The target, an ATP synthase F1 complex delta/epsilon subunit N-terminal domain-containing protein from unclassified Candidatus Peregrinibacteria: MSDFHLTIRTPDKDVFSGVVSSVSFHAEDGQAQVLAHHASYMATIQFSTVKVDGETGGASYLARSGFFHFDHKKNEALLLCIYCEEQSEVSYQTVEEYLKFLASELEKGDLSDFQVLYLKGEKLAVEKQVKTKEA

The starting design, a 67-residue minibinder: NRKEKRKQFKDDLDDLFDEIEEIFEEAIEENGLDEDDESYKELKKSFFSLQKELKQLNRHANFLFKQ

Here is the predicted structure of the unmutated complex.
Amino acid sequence: MSDFHLTIRTPDKDVFSGVVSSVSFHAEDGQAQVLAHHASYMATIQFSTVKVDGETGGASYLARSGFFHFDHKKNEALLLCIYCEEQSEVSYQTVEEYLKFLASELEKGDLSDFQVLYLKGEKLAVEKQVKTKEA
Amino acid sequence: NRKEKRKQFKDDLDDLFDEIEEIFEEAIEENGLDEDDESYKELKKSFFSLQKELKQLNRHANFLFKQ
Repeated sequence: MSDFHLTIRTPDKDVFSGVVSSVSFHAEDGQAQVLAHHASYMATIQFSTVKVDGETGGASYLARSGFFHFDHKKNEALLLCIYCEEQSEVSYQTVEEYLKFLASELEKGDLSDFQVLYLKGEKLAVEKQVKTKEA
Repeated sequence: NRKEKRKQFKDDLDDLFDEIEEIFEEAIEENGLDEDDESYKELKKSFFSLQKELKQLNRHANFLFKQ
């Protein structure tokens, strides 16, 4: 089985620390996917989902202002970011809280065109899910 | 505690600054490049960009530490 240790850290907390099989994100220079024993790699993230997969399932995070490093010699990855939170239905107590979060990120105005399109798409998808459940 | 997490974050940043320098120096030495090579200039631009972004991250972190 091919895995590596990933740490996702912000100034105030460790957001994730554990063994994973892959991590994927949109780096400043394009979409990246990192697997175990990847060549040493560094990238920056302005704003992206970070998708993490492991044997027991996957998780998704929303990261902002990040710097990613995979160390081939240690077979370890580190993501340092100013902002990072787990992006799941249970991470927010209500869908309304999640929609407010997405709206606030769009209002900050420091996003690329791709990041804006991504967040608008996520917001519409969540709104559609709420409308379908009410029906 | 928060002070310990901020120290850990700063330590990780410092390690990454050192790693960038080490990787750049190893790449130059391994390929026998000097300052006049176009490959040296391209590589230096790449690593300088990484350093700049990491410095920006460091400034953001320092600003937050004052909150």

The site centred on target strands carrying Met42, Phe67, Leu80 and Ile82, a hydrophobic surface covered by the binder's two helices. At its edge, target Arg9, Asp12 and Asp14 formed salt bridges with the binder's first helix. All structures and binding effects described here were computed, and none was measured.

Trial 1 combined p.Lys5Tyr, p.Asp12Ile and p.Leu13Phe in the first helix, and ranked far worse than the starting design. Binder Lys5 and Asp12 had formed salt bridges with target Asp14 and Arg9, which uncharged side chains could not keep, and the new Phe13 only grazed target Leu80. Binder Arg6 also lost its bridge to target Asp12. Lost charge pairing was a plausible cause, though the replacements were not tested separately.

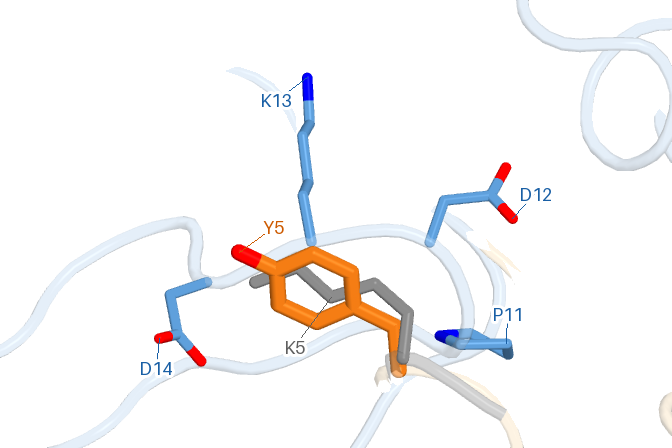
The site of p.Lys5Tyr, with the old side chain in gray, the new one in orange and target Pro11, Asp12, Lys13 and Asp14 in blue. In every panel, a dashed line is a polar contact in that particular model; some don't hold up in repeat predictions, and the text doesn't count them.

Trial 2, p.Leu50Phe in the second helix, was predicted to destabilize the complex. The ring kept leucine's contacts with target Met42 and Phe67 and added Ala43 and Thr44, while contacts also appeared farther along the binder helix. Touching more of the target did not help, perhaps because the larger side chain altered how the helix sat.

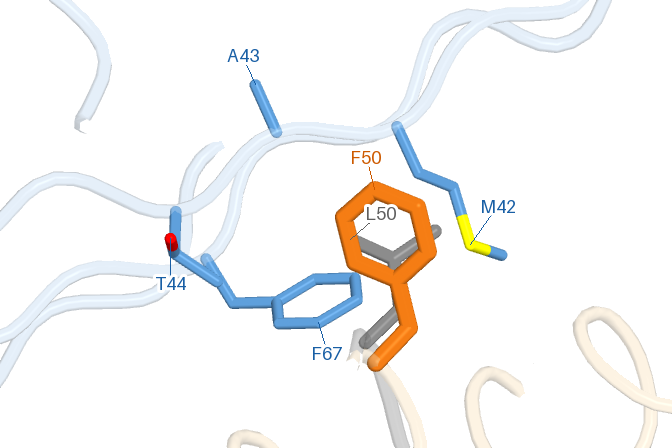
The replacement p.Leu50Phe beside target Met42, Ala43, Thr44 and Phe67.

With p.Gln8Asp, p.Leu50Met and p.Ala61Leu in trial 3, computed binding went down sharply. Binder position 8 still lay against target Arg9, and position 50 against target Met42 and Phe67. Leu61 rested on target Pro11, which alanine had only brushed. These contacts did not explain the drop.

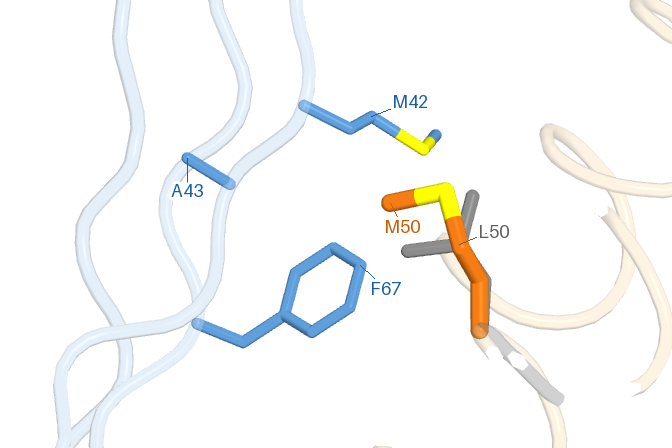
A view of p.Leu50Met with target Met42, Ala43 and Phe67.

Trial 4 introduced p.Arg6Tyr, p.Phe9Ile and p.His60Trp, and the variant was predicted to bind far worse. Previously, binder Arg6 had paired with target Asp12, Phe9 had nestled between target Pro11 and Leu80, and His60 had touched target Ile82. The variant could not be placed reliably, so its contacts were unknown.

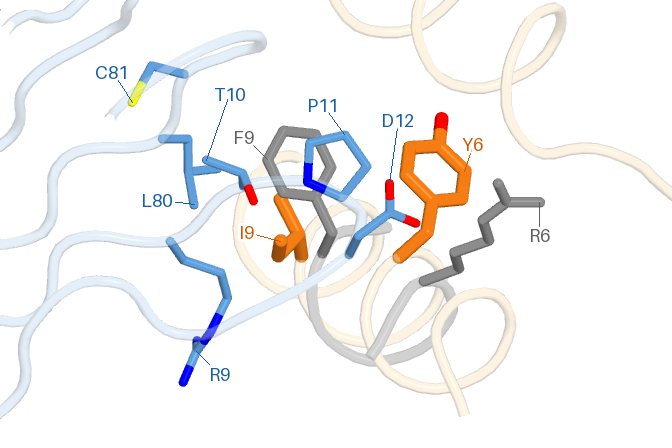
The replacements p.Phe9Ile and p.Arg6Tyr, laid onto the earlier pose near target Arg9, Pro11, Asp12 and Leu80.

Trial 5 made p.Phe9Leu alone and ranked far worse. The binder's ring had contacted target Arg9, Thr10, Pro11, Leu80 and Cys81, and without it no dependable binding arrangement emerged. Since leucine is also hydrophobic, this spot probably needed the size and flat face of an aromatic ring.

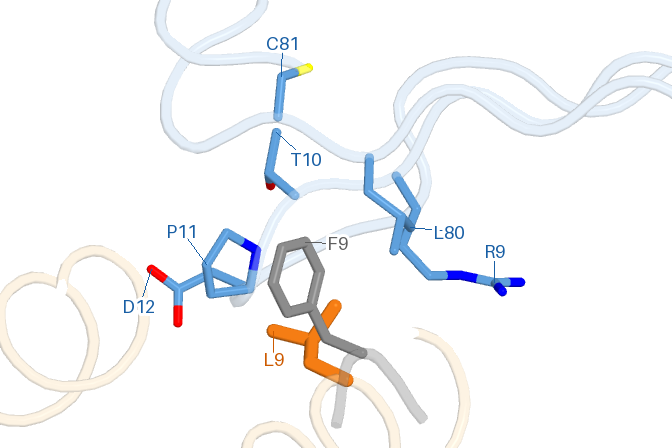
The replacement p.Phe9Leu, laid onto the earlier pose near target Arg9, Pro11, Leu80 and Cys81.

In trial 6, p.Arg59Ala left computed binding about the same. Neither side chain at this second-helix position made lasting contact with the target, so there was apparently little to lose. The starting design remained the current lead.

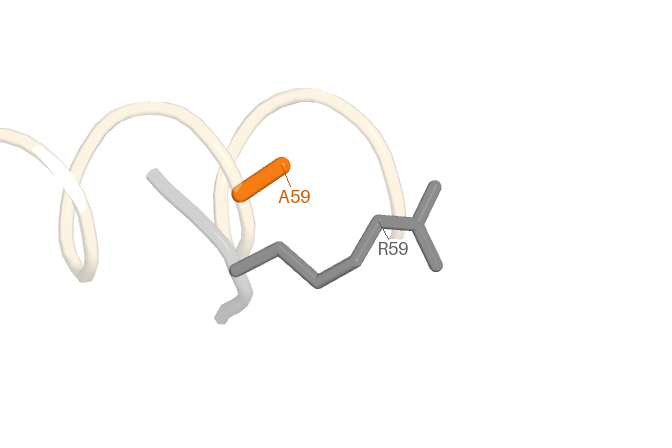
The site of p.Arg59Ala, with no target residue near enough to draw.

Trial 7, p.Glu19Phe in the first helix, was expected to hurt binding. Both side chains lay against target Met42 and His69, and the replacement removed a negative charge close to target Asp71. That should have relieved repulsion, so the bulky ring may have carried a cost that the contacts did not reveal.

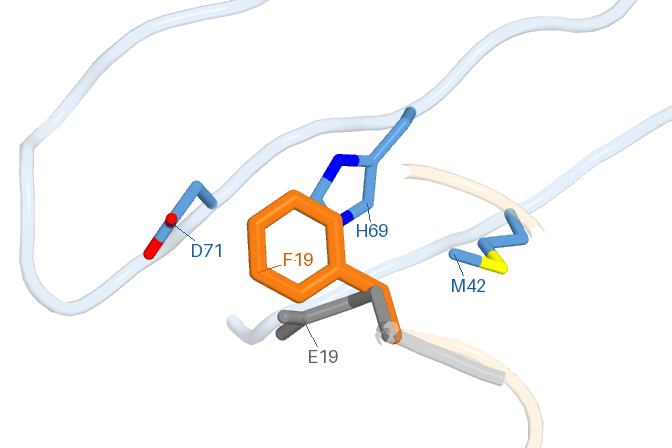
A view of p.Glu19Phe with target Met42, His69 and Asp71.

Trial 8, p.His60Leu in the second helix, was predicted to stabilize the complex. Histidine had touched target Ile82, whereas leucine reached both Ile82 and Tyr118, on a target helix. A nonpolar side chain probably suited the space between these aliphatic and aromatic neighbours. Elsewhere, binder Lys5 and Phe65 gained packing against target Asp14 and Asp12, respectively. This variant became the current lead.

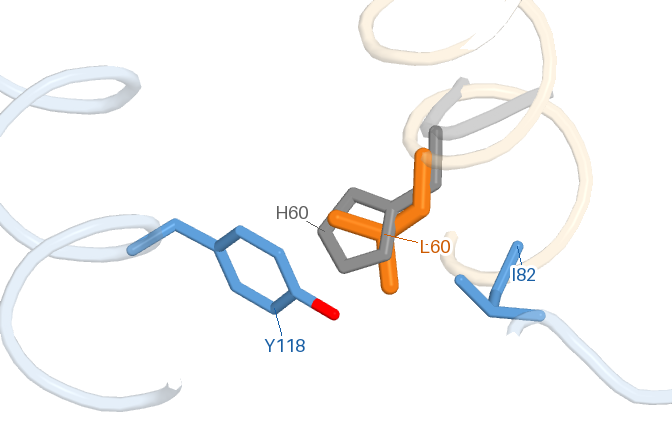
The replacement p.His60Leu beside target Ile82 and Tyr118.

Trial 9 added p.Arg59Tyr and ranked about level with the current lead. Arginine had skimmed target Phe114, and tyrosine merely skimmed target Gln115, apparently finding no surface against which to bury its ring. The replacement was not kept.

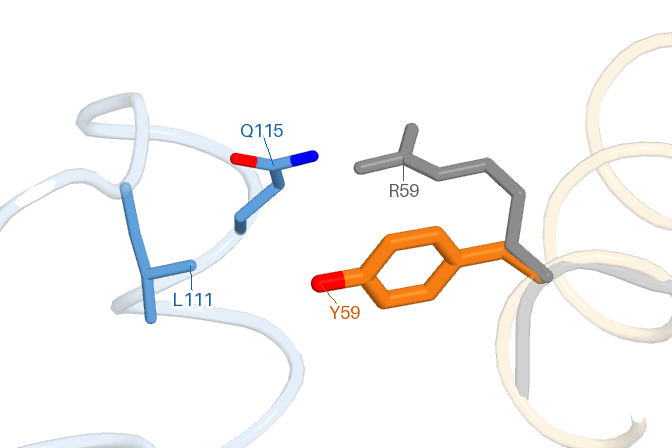
The site of p.Arg59Tyr with target Leu111 and Gln115.

Trial 10 paired p.Ile20Ala with p.Leu57Val, and computed binding fell steeply. Binder Ile20 had covered target Met42, and binder Leu57 had covered target Leu80 and Ile82. The variant had no trustworthy placement. Shortening a side chain on each helix may have hollowed out the hydrophobic interface, but their separate effects were unknown.

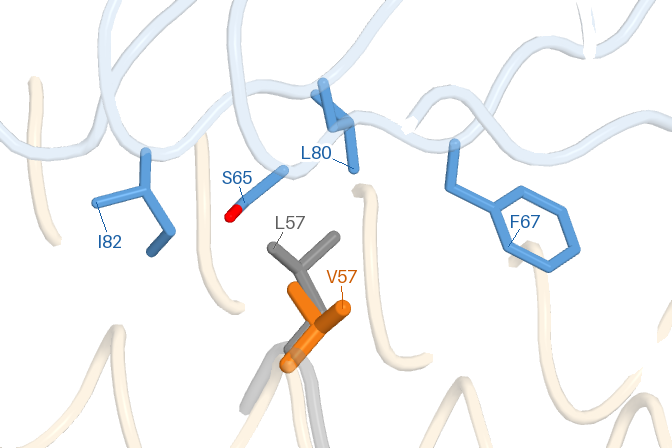
The replacement p.Leu57Val, laid onto the earlier pose near target Ser65, Phe67, Leu80 and Ile82.

In trial 11, p.Phe9Tyr made little difference to predicted binding. Tyrosine preserved the ring's contacts with target Arg9, Thr10, Pro11 and Leu80, and added a hydrogen bond to the backbone of target Cys81. That bond may only have repaid the cost of taking a hydroxyl out of water. The result fitted an aromatic preference here, and Phe9 stayed.

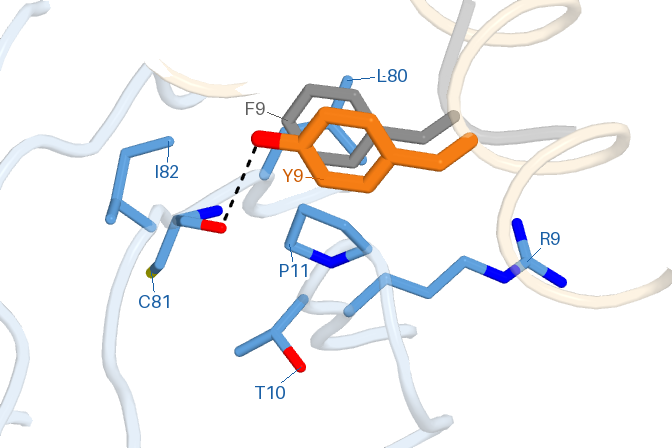
A view of p.Phe9Tyr with target Arg9, Thr10, Pro11, Leu80 and Cys81.

Trial 12, p.Phe63Ser near the end of the second helix, ranked worse. In the current lead, Phe63 lay against target Leu111, Gln115 and Leu119, whereas serine held no persistent contact. It was probably too short and polar to cover this largely nonpolar patch.

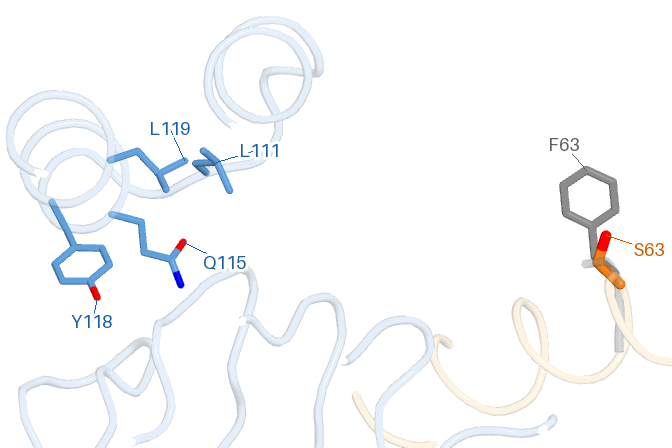
The replacement p.Phe63Ser beside target Leu111, Gln115, Tyr118 and Leu119.

With p.Phe63Tyr and p.Gln67Asn in trial 13, computed binding went up. Binder Tyr63 kept the ring's contacts and added a hydrogen bond to target Glu105, while terminal position 67 had no stable contact before or after. Binder Arg59, Leu60 and Phe65 also gained packing against target Tyr118, Glu122 and Ile82, respectively, although Leu57 lost target Leu80. The new hydrogen bond offered a plausible explanation, but neither replacement was tested alone. Both were carried into the current lead.

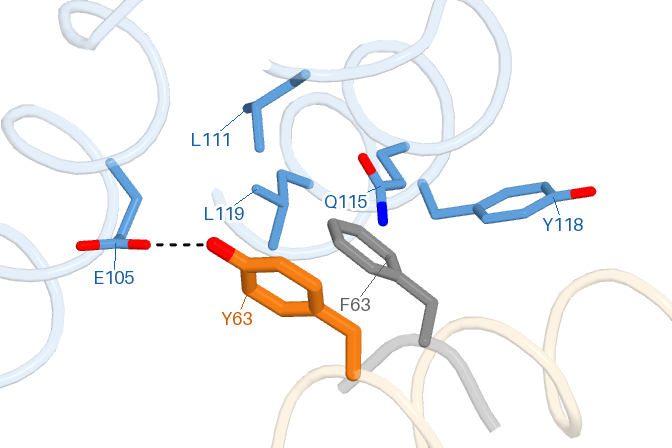
The site of p.Phe63Tyr with target Glu105, Leu111, Gln115 and Leu119.

Trial 14, p.Leu50Asn, was predicted to destabilize the complex greatly. Asparagine still touched target Met42 and Phe67, but set a polar amide against side chains poorly suited to hydrogen bonding. Binder Arg59 and Leu60 also lost their newly gained packing. Together with the phenylalanine result, this suggested that position 50 needed both leucine's hydrophobicity and its shape.

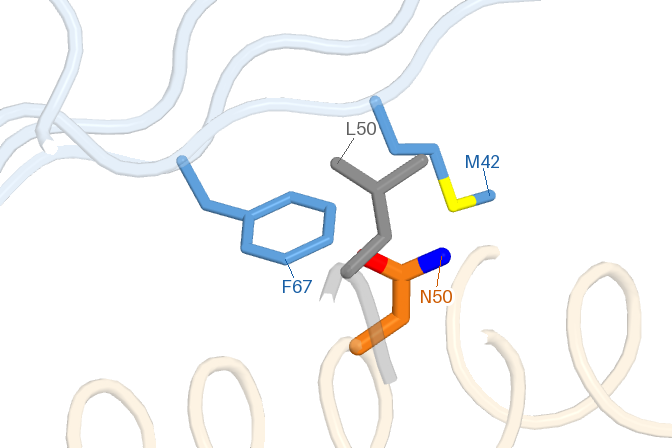
A view of p.Leu50Asn with target Met42 and Phe67.

Trial 15 made p.Leu64Tyr at the end of the second helix and ranked far worse. In the current lead, leucine touched target Tyr98 and Glu122. Tyrosine instead met target Pro11 and hydrogen-bonded to target Asp12, while binder Gln56 and Arg59 lost their packing against target Tyr118. The larger ring seemed to trade contact with the target's helices for a less useful hold on its loop.

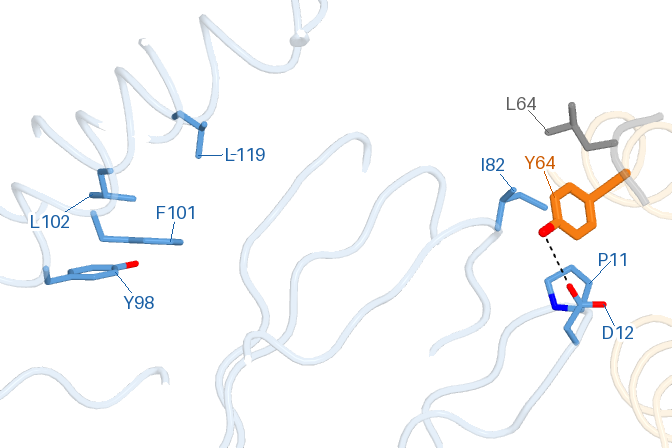
The replacement p.Leu64Tyr among target Pro11, Asp12, Ile82, Tyr98 and Phe101.

Trial 16 applied p.Arg59Ala to the current lead, and the variant was predicted to bind worse. By now, binder Arg59 both lay against target Tyr118 and hydrogen-bonded to it. Alanine did neither, and binder Leu60 and Tyr63 lost contact with target Glu122 and Gln115. A replacement that was neutral in trial 6 had become costly, probably because the arginine had since joined the interface.

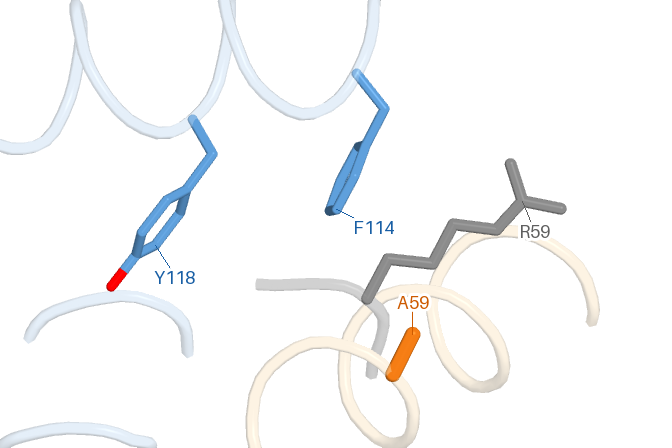
The site of p.Arg59Ala with target Phe114 and Tyr118.

Trial 17 brought together p.Leu16Thr, p.Glu19Ala and p.Ile23Gln in the first helix, a set expected to help binding. Binder Thr16 kept target Phe67 but gave up leucine's contacts with target His69 and Leu80. Ala19 largely withdrew from target Met42 and His69 and removed the negative charge near target Asp71. Gln23 packed against target Met42 and hydrogen-bonded to target His69, both of which isoleucine had scarcely reached.

Elsewhere, binder Ile20 gained target Phe67 and Leu57 regained target Leu80, while binder Arg6 lost its salt bridge and Phe65 left target Ile82. Less repulsion and a polar partner for the histidine may have outweighed the losses, although no single replacement could be credited. All three entered the current lead.

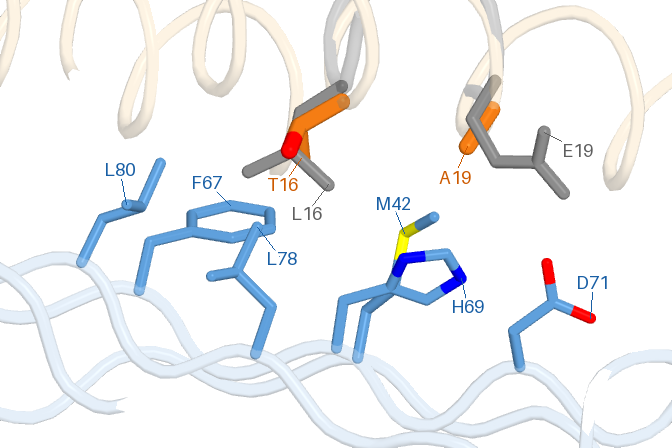
The replacements p.Leu16Thr and p.Glu19Ala near target Met42, Phe67, His69, Asp71 and Leu80.

Trial 18 combined p.Ile20Phe, p.Leu54Ile and p.Gln56Leu, and was predicted to bind far worse. Binder Ile20 and Leu54 had both rested on target Phe67, and Gln56 on target Tyr118. Added bulk and altered branching might have crowded the central packing, but the variant's position on the target was too uncertain to show this.

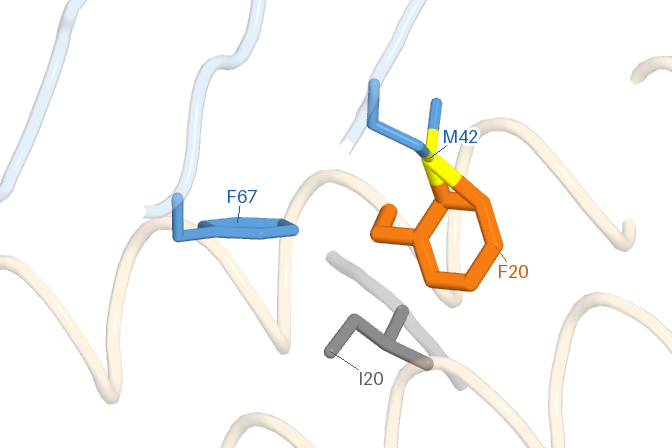
The replacement p.Ile20Phe, laid onto the earlier pose near target Met42 and Phe67.

In trial 19, p.Lys5Arg sent computed binding down. Arginine retained contact with target Asp12 and Lys13 but lost lysine's salt bridge to target Asp14. Binder Arg59, Leu60 and Tyr63 also shed contacts with the target's helical region. As the charge was unchanged, the geometry of the pairing probably mattered, and Lys5 was kept.

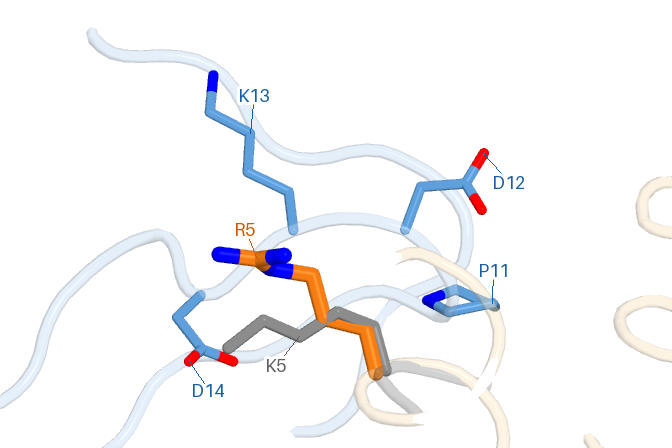
A view of p.Lys5Arg with target Pro11, Asp12, Lys13 and Asp14.

The best design overall came from trial 17 and ranked far better than the start. It carried p.Leu16Thr, p.Glu19Ala, p.Ile23Gln, p.His60Leu, p.Phe63Tyr and p.Gln67Asn, and its interface was predicted with confidence.

Its sequence: NRKEKRKQFKDDLDDTFDAIEEQFEEAIEENGLDEDDESYKELKKSFFSLQKELKQLNRLANYLFKN

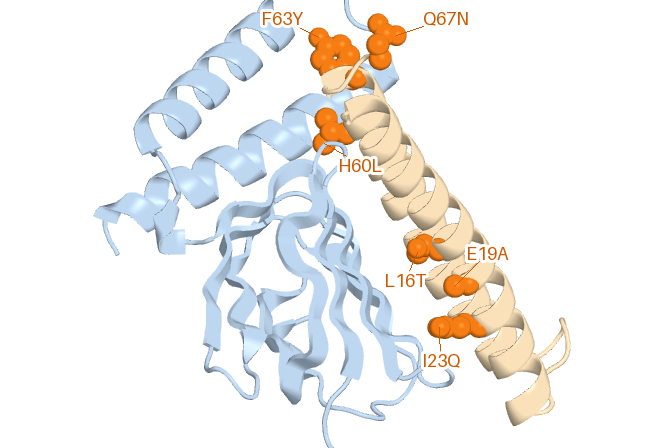
The whole final complex, with the target in pale blue, the binder in pale orange and the side chains that differ from the start as orange spheres.

Against this target, the predictions favored an aromatic ring at binder position 9, beside target Pro11 and Leu80, and medium-sized aliphatic side chains over target Met42, Phe67, Leu80 and Ile82. Binder Leu50 had the most direct support, since Ile20, Leu54 and Leu57 were changed only in combinations. At the charged edge, they favored binder Lys5 opposite target Asp14 and, less certainly, binder Asp12 opposite target Arg9. Near target His69 and Asp71, the preferred binder set was the uncharged Thr16, Ala19 and Gln23.

Toward the target's helices, the predictions favored a nonpolar leucine at binder position 60 and, once it could reach target Tyr118, arginine at 59. Position 63 did best with a ring, which in the best design was a tyrosine bonded to target Glu105. The changes they argued against were losing the ring at 9 or 63, putting aromatic bulk at 19, 50 or 64, placing a polar amide at 50, and exchanging lysine for arginine at 5.